# Interface edits in a minibinder against a phage replication initiation protein

The starting design was a helical minibinder of 72 residues, modelled against an NGO0469-family phage replication initiation protein from Hyphomicrobiales, or possibly one domain of it.

Target sequence: MAIIAKQSGNGDFQLAPEGQFAAICHKVIDCGTQTVDGQYGVQQKRQVIIGFELHGENQIGDGSGYMEDGRPHVVQQKFTLSLGEKSKLRPFLQSWRGRPFTDDELEGFDISKLIAAPCMVTIQHVTSVKGKTFANITGITPKLKSIETPRLANQATLFEIDPWDQVIFESLSKGLQDYISKSEEYQNRFGSSPSQPVDSFGDRNPPPVGDDDIPF

Starting design: DEEFEEFAEDFIPYFEQVYFNYGAIESPEQMYELFLEFGGTKEMFVRMVREYGMDQYFPREELEELIEELLQ

Predicted starting complex, target first:
């Protein structure tokens, strides 16, 4: 079933149900430093994707964490890699671990350690006016002690942009490969110039990875 | 402004799920069609492209070409 036209709904990504589920982190993707030219001018932001398998039964309603074929539903979220006070990642991770970061931890936390860490996630749907629906992670907590700890069903994916692993990179979706290929780190590794080929891009001081899109 | 910001903040995670998971969005035109399907308007799309850093996903030149076409 690996490469078939999508007529039967046998894709890897089915809409995850709304509810609360036991989950386990199966994916951490370093997307590298992305250049964003928005309302606050040009900024450079390190981006990461964190993904989860849903396991077991919905804790607050009907439904299963598993797809029709028995594999877990997967959900993911992109974050700016920052533990600053206004970051979205910091409160997400603090809620997941069930305690705030210490000052020492805020100096550096290795997000690769999230692989295989269990949690409870809350899923809500967002539905467009024309009926397109997606699953959004709206809450995360420590796994409830009463619930059996899930085991990874998928092979875990840890993609670190350094050291570069071409096999893992090629295993990522085309959209992720395209996104990562625009990163500063990718361009420096595979570009033709060691000094950044685009002067404005290479002359930009990276802002501190931090506050949610608002400089001080 | 708050209505637009809430709309864009809902759309962007949806777009990213389609973009990263399926690889089905290969052009700004496809993003625009998805935006309309989500319930957006041409004016909101132009504003989103200029304010929400959509150059992360597509070259700025391609985005501006589409915007020019939409605004004529």
């Amino acid at each position: 079933m690996a490469i078939i036209a999508k007529q039967s709904g046998n894709g890897d990504f089915q809409l995850a149900p709304e509810g609360q589920f036991a989950a386990i982190c199966h994916k951490v993707i370093d997307c590298g430093t992305q250049t964003v030219d928005g309302q606050y001018g040009v900024q450079q932001k390190r981006q990461v994707i964190i993904g989860f398998e849903l396991h077991g039964e919905n804790q607050i309603g009907d439904g299963s964490g598993y797809m029709e074929d028995g594999r877990p539903h997967v959900v993911q979220q992109k974050f700016t890699l920052s533990l600053g006070e206004k970051s979205k990642l910091r409160p997400f991770l603090q809620s997941w671990r069930g305690r705030p970061f210490t000052d020492d931890e805020l100096e550096g936390f290795d997000i690769s350690k999230l692989i295989a860490a269990p949690c409870m996630v809350t899923i809500q749907h967002v539905t467009s006016v024309k009926g397109k629906t997606f699953a959004n992670i709206t809450g995360i907590t420590p796994k409830l002690k009463s619930i059996e700890t899930p085991r990874l069903a998928n092979q875990a994916t840890l993609f670190e942009i350094d050291p570069w692993d071409q096999v893992i990179f090629e295993s990522l979706s085309k959209g992720l490969q395209d996104y990562i290929s625009k990163s500063e780190e990718y361009q420096n590794r595979f570009g033709s110039s060691p000094s950044q080929p685009v002067d404005s891009f290479g002359d930009r001081n990276p802002p501190p990875v931090g506050d949610d899109d608002i400089p001080f | 402004d708050e209505e637009f910001e809430e709309f864009a903040e809902d759309f962007i995670p949806y777009f990213e799920q389609v973009y990263f998971n399926y690889g089905a969005i290969e052009s700004p035109e496809q993003m625009y069609e998805l935006f309309l399907e989500f319930g957006g308007t041409k004016e909101m799309f132009v504003r989103m492209v200029r304010e929400y850093g959509m150059d992360q996903y597509f070259p700025r030149e391609e985005l501006e070409e589409l915007i020019e076409e939409l605004l004529q």

The binder's first helix supplied most of the interface, lying against target strand residues including K78 and F134 and the target helix bearing G175, L176 and Y179. Its second helix also reached F134, while the stretch from the third helix to the fourth met target V36, D37, Q39, Y179 and K182.

All structures and outcomes described here were computed, and none was verified by measurement. Each mutant was compared with its parent sequence, the best design at that point.

## 1. F20Y

Binder F20, in the first helix, rested against target I49, K78, L176 and Y179, and its backbone hydrogen-bonded to S173. F20Y was predicted to leave the binder far less able to bind. The mutant could not be placed reliably, perhaps because the added hydroxyl was difficult to bury in this largely nonpolar pocket.

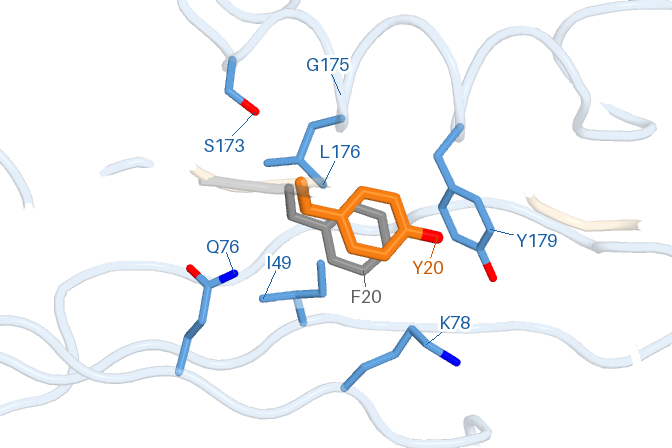
F20Y laid onto the parent's pose, with the old side chain gray, the new one orange and target residues, including I49, L176 and Y179, blue. These views use one predicted model apiece and draw its polar contacts as dashes; a bond that most other predictions lack is treated as absent in the text.

## 2. D10L, E16W and Y22I

In the first helix, D10 touched target V126 and E16 formed a salt bridge with target K78, while Y22 in the following loop lay against target F13. The mutant was predicted to be much looser than the parent sequence. Its position was uncertain. Losing the salt bridge may have contributed, although the edits could not be separated.

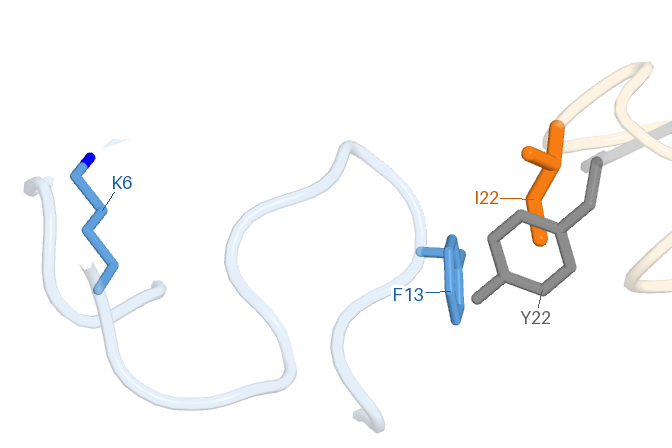
Y22I with target K6 and F13.

## 3. Q17Y

Binder Q17, also in the first helix, contacted target F134 and hydrogen-bonded to the backbone of A135. Q17Y was computed to be a weaker binder than the parent sequence. No dependable complex emerged, but a bulky ring probably could not reproduce the amide's bonding geometry.

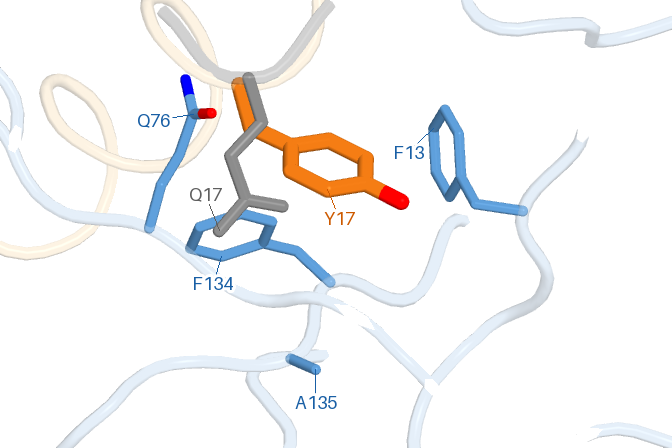
Q17Y with target F13, Q76, F134 and A135.

## 4. Y19M, S27T and E37D

First-helix Y19 lay against target G175 and hydrogen-bonded to K182. The binder's loop residue S27 had no lasting contact, and second-helix E37 grazed target S128, K130 and K132. This mutant was expected to show much weaker binding than the parent sequence. Its orientation was unresolved. Loss of the ring against G175 was one possible cause, as was aspartate's poor helix propensity.

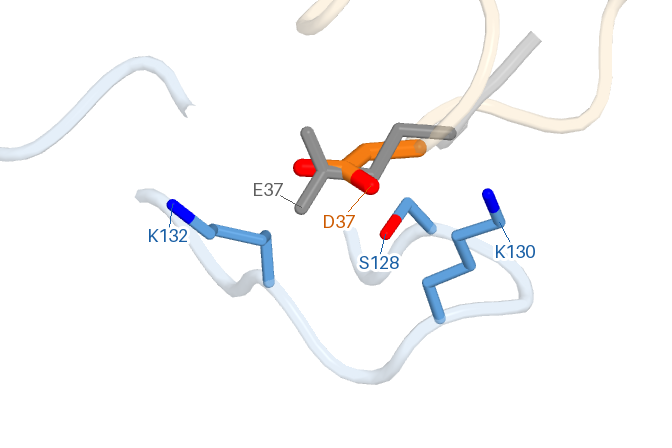
E37D with target S128, K130 and K132.

## 5. Y19F and E51Q

Y19F removed the hydroxyl available to target K182. E51Q neutralised a third-helix residue that lay against target Q39 and bonded to it backbone to backbone. Bearing both edits, the binder was predicted to bind less strongly. Without a trustworthy pose, the contacts could not show whether the hydroxyl or the charge mattered.

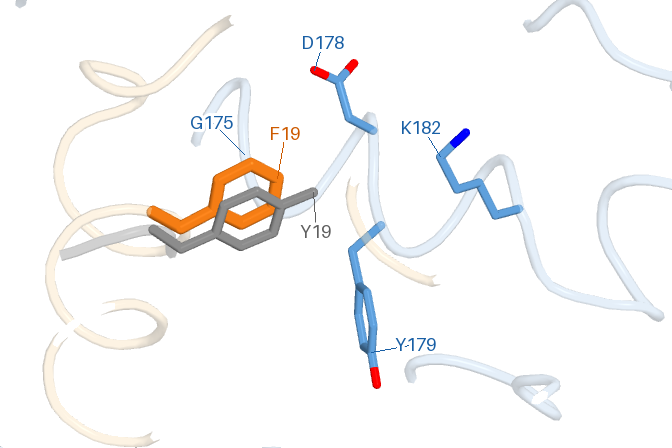
Y19F with target G175, D178, Y179 and K182.

## 6. E37P

Binder E37 only brushed target S128, K130 and K132. Its replacement by proline greatly impaired predicted binding. No clear binding mode remained. Proline lacks a backbone amide hydrogen and may have distorted the second helix beside binder F38, which contacted target F134.

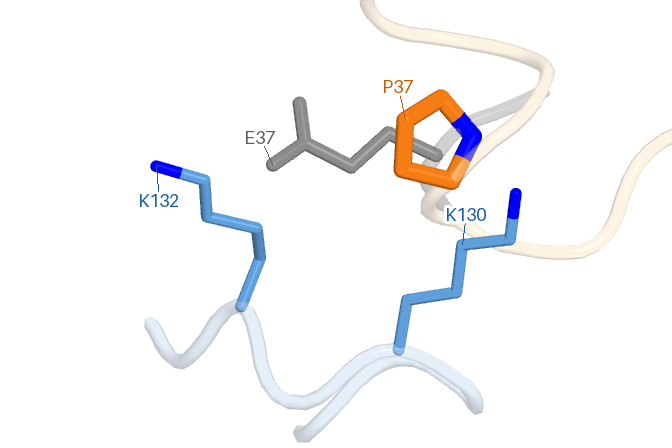
E37P laid onto the parent's pose, with target K130 and K132.

## 7. L36A, G39A and Q56I

Second-helix L36 and loop residue G39 skimmed target K130 and V129, respectively. Q56, in the loop after the third helix, touched target V36 and hydrogen-bonded to Y179. The edits were predicted to leave the binder far less able to bind. The new contacts were undetermined, although isoleucine could not have kept a side-chain hydrogen bond, and replacing glycine may have strained a turn.

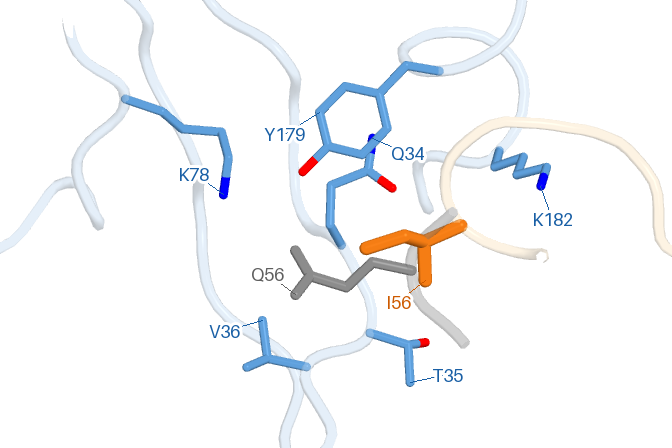
Q56I with target residues including V36 and Y179.

## 8. E26T, L36P and D55I

Loop residue E26 lightly touched target K174, as L36 did target K130. Binder D55, in the loop after the third helix, contacted target D37 and hydrogen-bonded to its backbone. The mutant was modelled as looser than the parent sequence.

I55 lay against target T35 and D37 without the hydrogen bond, T26 had no stable partner, and P36 grazed target V129 and K130. Binder Y57 also lost its backbone bond to target K182. The missing bonds plausibly explained the decline, though proline may have contributed.

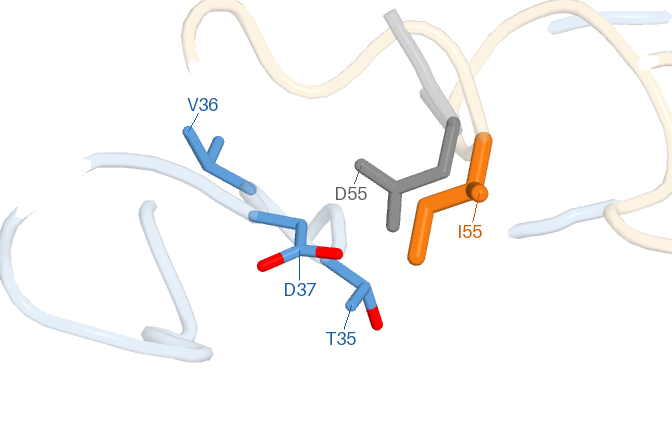
D55I with target T35, V36 and D37.

## 9. D10N, E37D and F38Y

Binder D10 contacted target V126, E37 sat at the interface margin, and second-helix F38 rested on target S128 and F134. The mutant was computed to be a much weaker binder than the parent sequence. It had no reliable placement, so the contacts did not explain why such conservative edits cost so much.

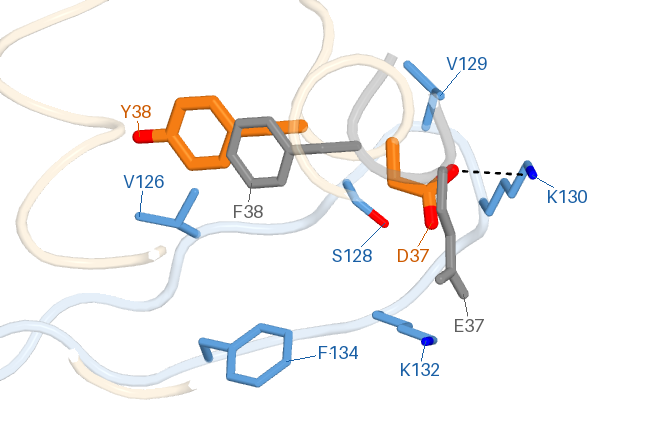
F38Y and E37D with target residues including S128, K132 and F134.

## 10. R50W, Y57Q and F58M

Third-helix R50 brushed target D37, G38 and Q39. In the next loop, Y57 lay against target Y179 and bonded through its backbone to target K182, which F58 grazed. Binding was expected to be far weaker than that of the parent sequence. The complex was poorly defined, possibly because the loop had lost aromatic packing, although the new tryptophan could also have interfered.

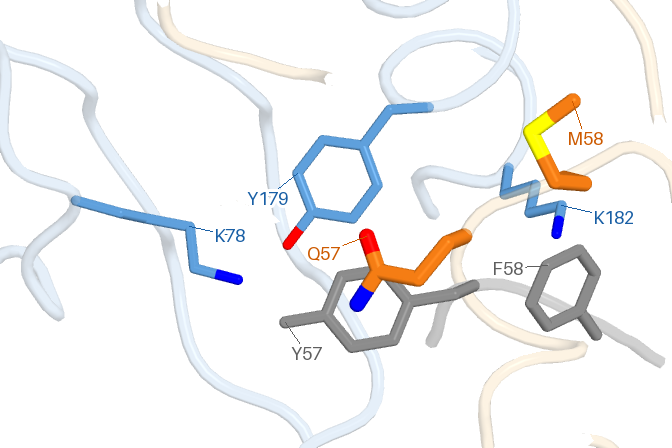
Y57Q and F58M with target K78, Y179 and K182.

## 11. E16R

This edit reversed the charge of binder E16, the salt-bridge partner of target K78. Bearing E16R, the binder was predicted to bind much less strongly. No convincing pose was found. Arginine presumably turned attraction into repulsion, and a need for negative charge here would also fit the mutant containing E16W.

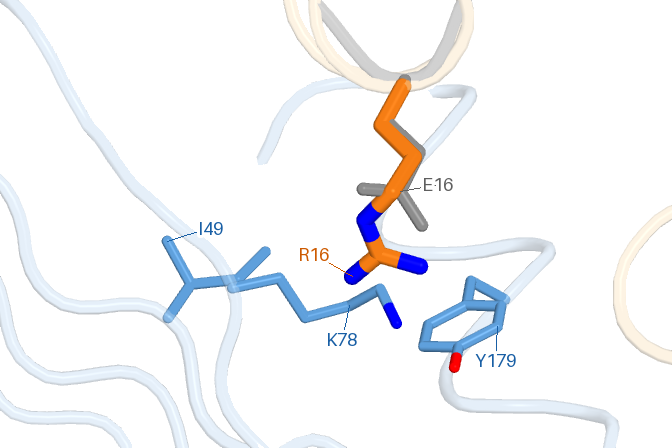
E16R laid onto the parent's pose, with target I49, K78 and Y179.

## 12. E51D and R60K

Binder E51 shared a backbone hydrogen bond with target Q39, while fourth-helix R60 formed a salt bridge with target D37 and bonded to its backbone. Together the edits improved predicted binding, and this mutant replaced the starting design as the parent sequence.

D51 preserved the contacts with Q39, and K60 kept the salt bridge but lost the bond to the backbone. Both edits conserved charge, and their contacts did not account for the gain.

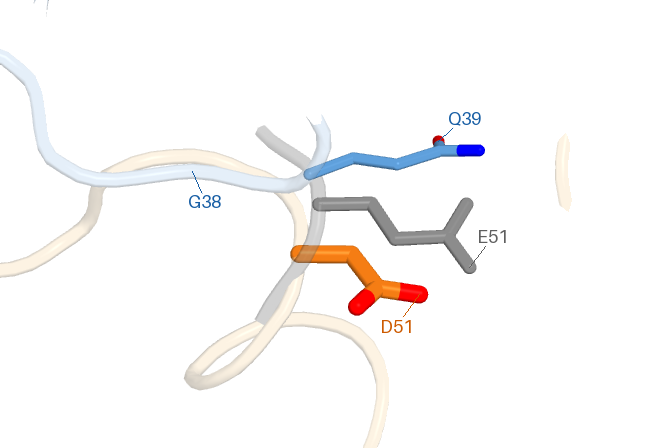
E51D with target G38 and Q39.

## 13. E26D and Y57R

In the new parent sequence, E26 skimmed target K174 and Y57 rested on target Y179. The edits were predicted to leave the binder far less able to bind. Its placement was uncertain. As with Y57Q, loss of the ring was a plausible but unisolated cause, and arginine may also have been repelled by nearby target lysines.

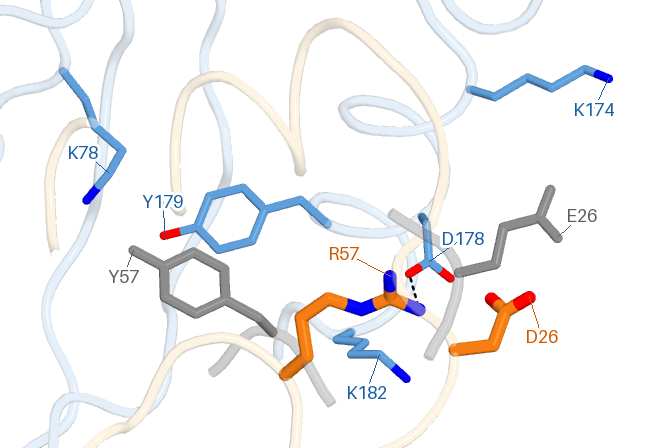
Y57R and E26D with target residues including K174, Y179 and K182.

## 14. Y19F, F38M and P59A

Binder Y19 now touched target G175 and Y179. F38 contacted target S128 and F134, bonding to S128 through its own backbone, and loop residue P59 grazed target K182. The mutant was predicted to be much looser than the parent sequence. Its interface could not be established. Methionine may have matched F134 less well than a ring, though the lost hydroxyl or a more flexible loop could also have mattered.

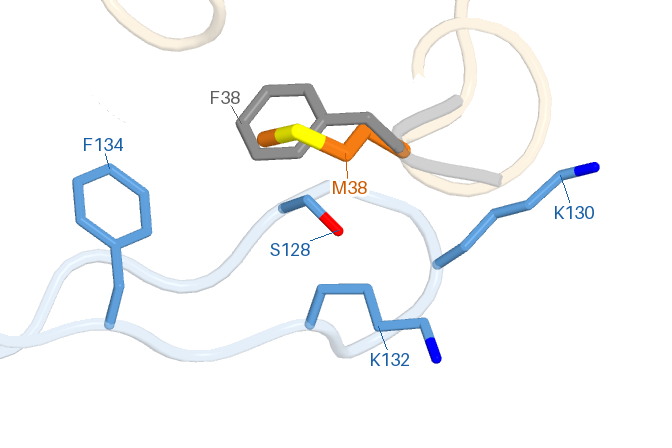
F38M laid onto the parent's pose, with target S128, K130, K132 and F134.

## 15. D55N

Binder D55 lay against target D37 and hydrogen-bonded to its backbone. D55N was computed to be a stronger binder than the parent sequence and was carried forward.

N55 bonded to the backbones of both target T35 and D37, although binder Y19 and Q56 lost packing against target Y179. An amide can both donate and accept hydrogen bonds, which probably suited this strand in a way isoleucine had not. Removing a negative charge beside D37 may also have helped.

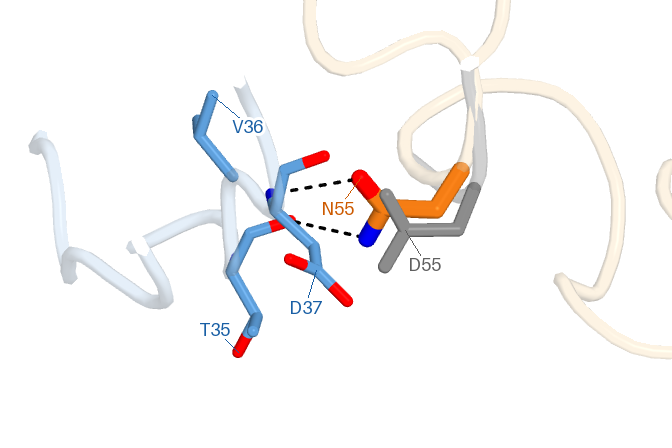
D55N with target T35, V36 and D37.

## 16. P13Q, Y22G and F38Y

First-helix P13 by now only brushed target F134 and N136. Binder Y22 lay on target F13, and F38 on target S128 and F134. Bearing these edits, the binder was predicted to bind more strongly, and all three were retained.

Q13 rested against target F134 and hydrogen-bonded to N136. G22 exchanged the F13 contact for a backbone-to-backbone bond with target G175, perhaps permitted by glycine's flexibility, while Y38 kept the contacts of F38. The new bonds offered a likely explanation, but no edit was isolated. F38Y had also appeared in mutant 9, suggesting that the accompanying edits made the difference.

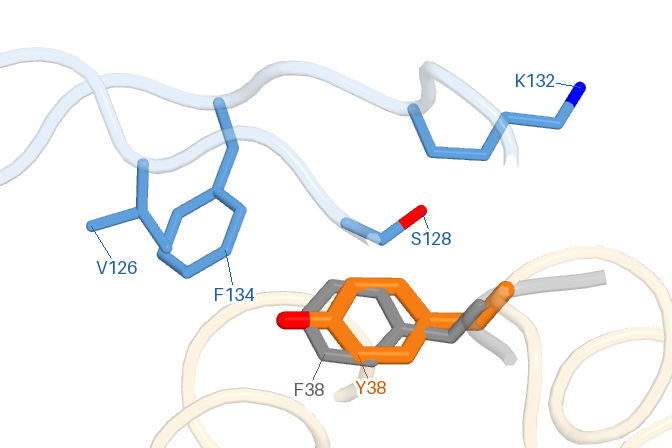
F38Y with target V126, S128, K132 and F134.

## The final design and the target's preferences

Mutant 16 was the best design overall, carrying P13Q, Y22G, F38Y, E51D, D55N and R60K. It was predicted to bind far better than the starting design, with a confidently modelled interface.

Final design: DEEFEEFAEDFIQYFEQVYFNGGAIESPEQMYELFLEYGGTKEMFVRMVRDYGMNQYFPKEELEELIEELLQ

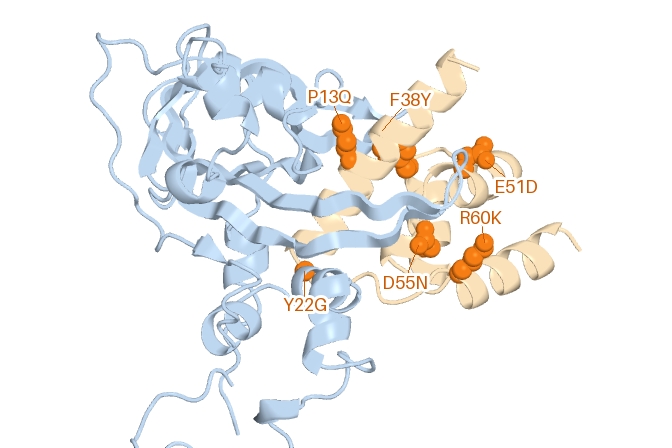
The final complex, with the target pale blue, the binder pale orange and side chains that differ from the start as orange spheres.

The predictions favored a first helix with phenylalanine at 20 for the target's I49, L176 and Y179 pocket, an acid at 16 for K78, and glutamine at 17 for the A135 backbone. They also favored asparagine at 55 against the target's T35 and D37 backbone. Single edits supported each of these choices.

Combined edits gave more tentative support to tyrosine at binder position 19, aromatic rings at 38 and 57 against target F134 and Y179, glutamines at 13 and 56, glycine at 22, aspartate at 51 and lysine at 60. The predictions argued against a hydroxyl at 20, a positive charge at 16, a bulky ring at 17 and proline at 37 and, less directly, against nonpolar replacements for the hydrogen-bonding side chains at 55 and 56.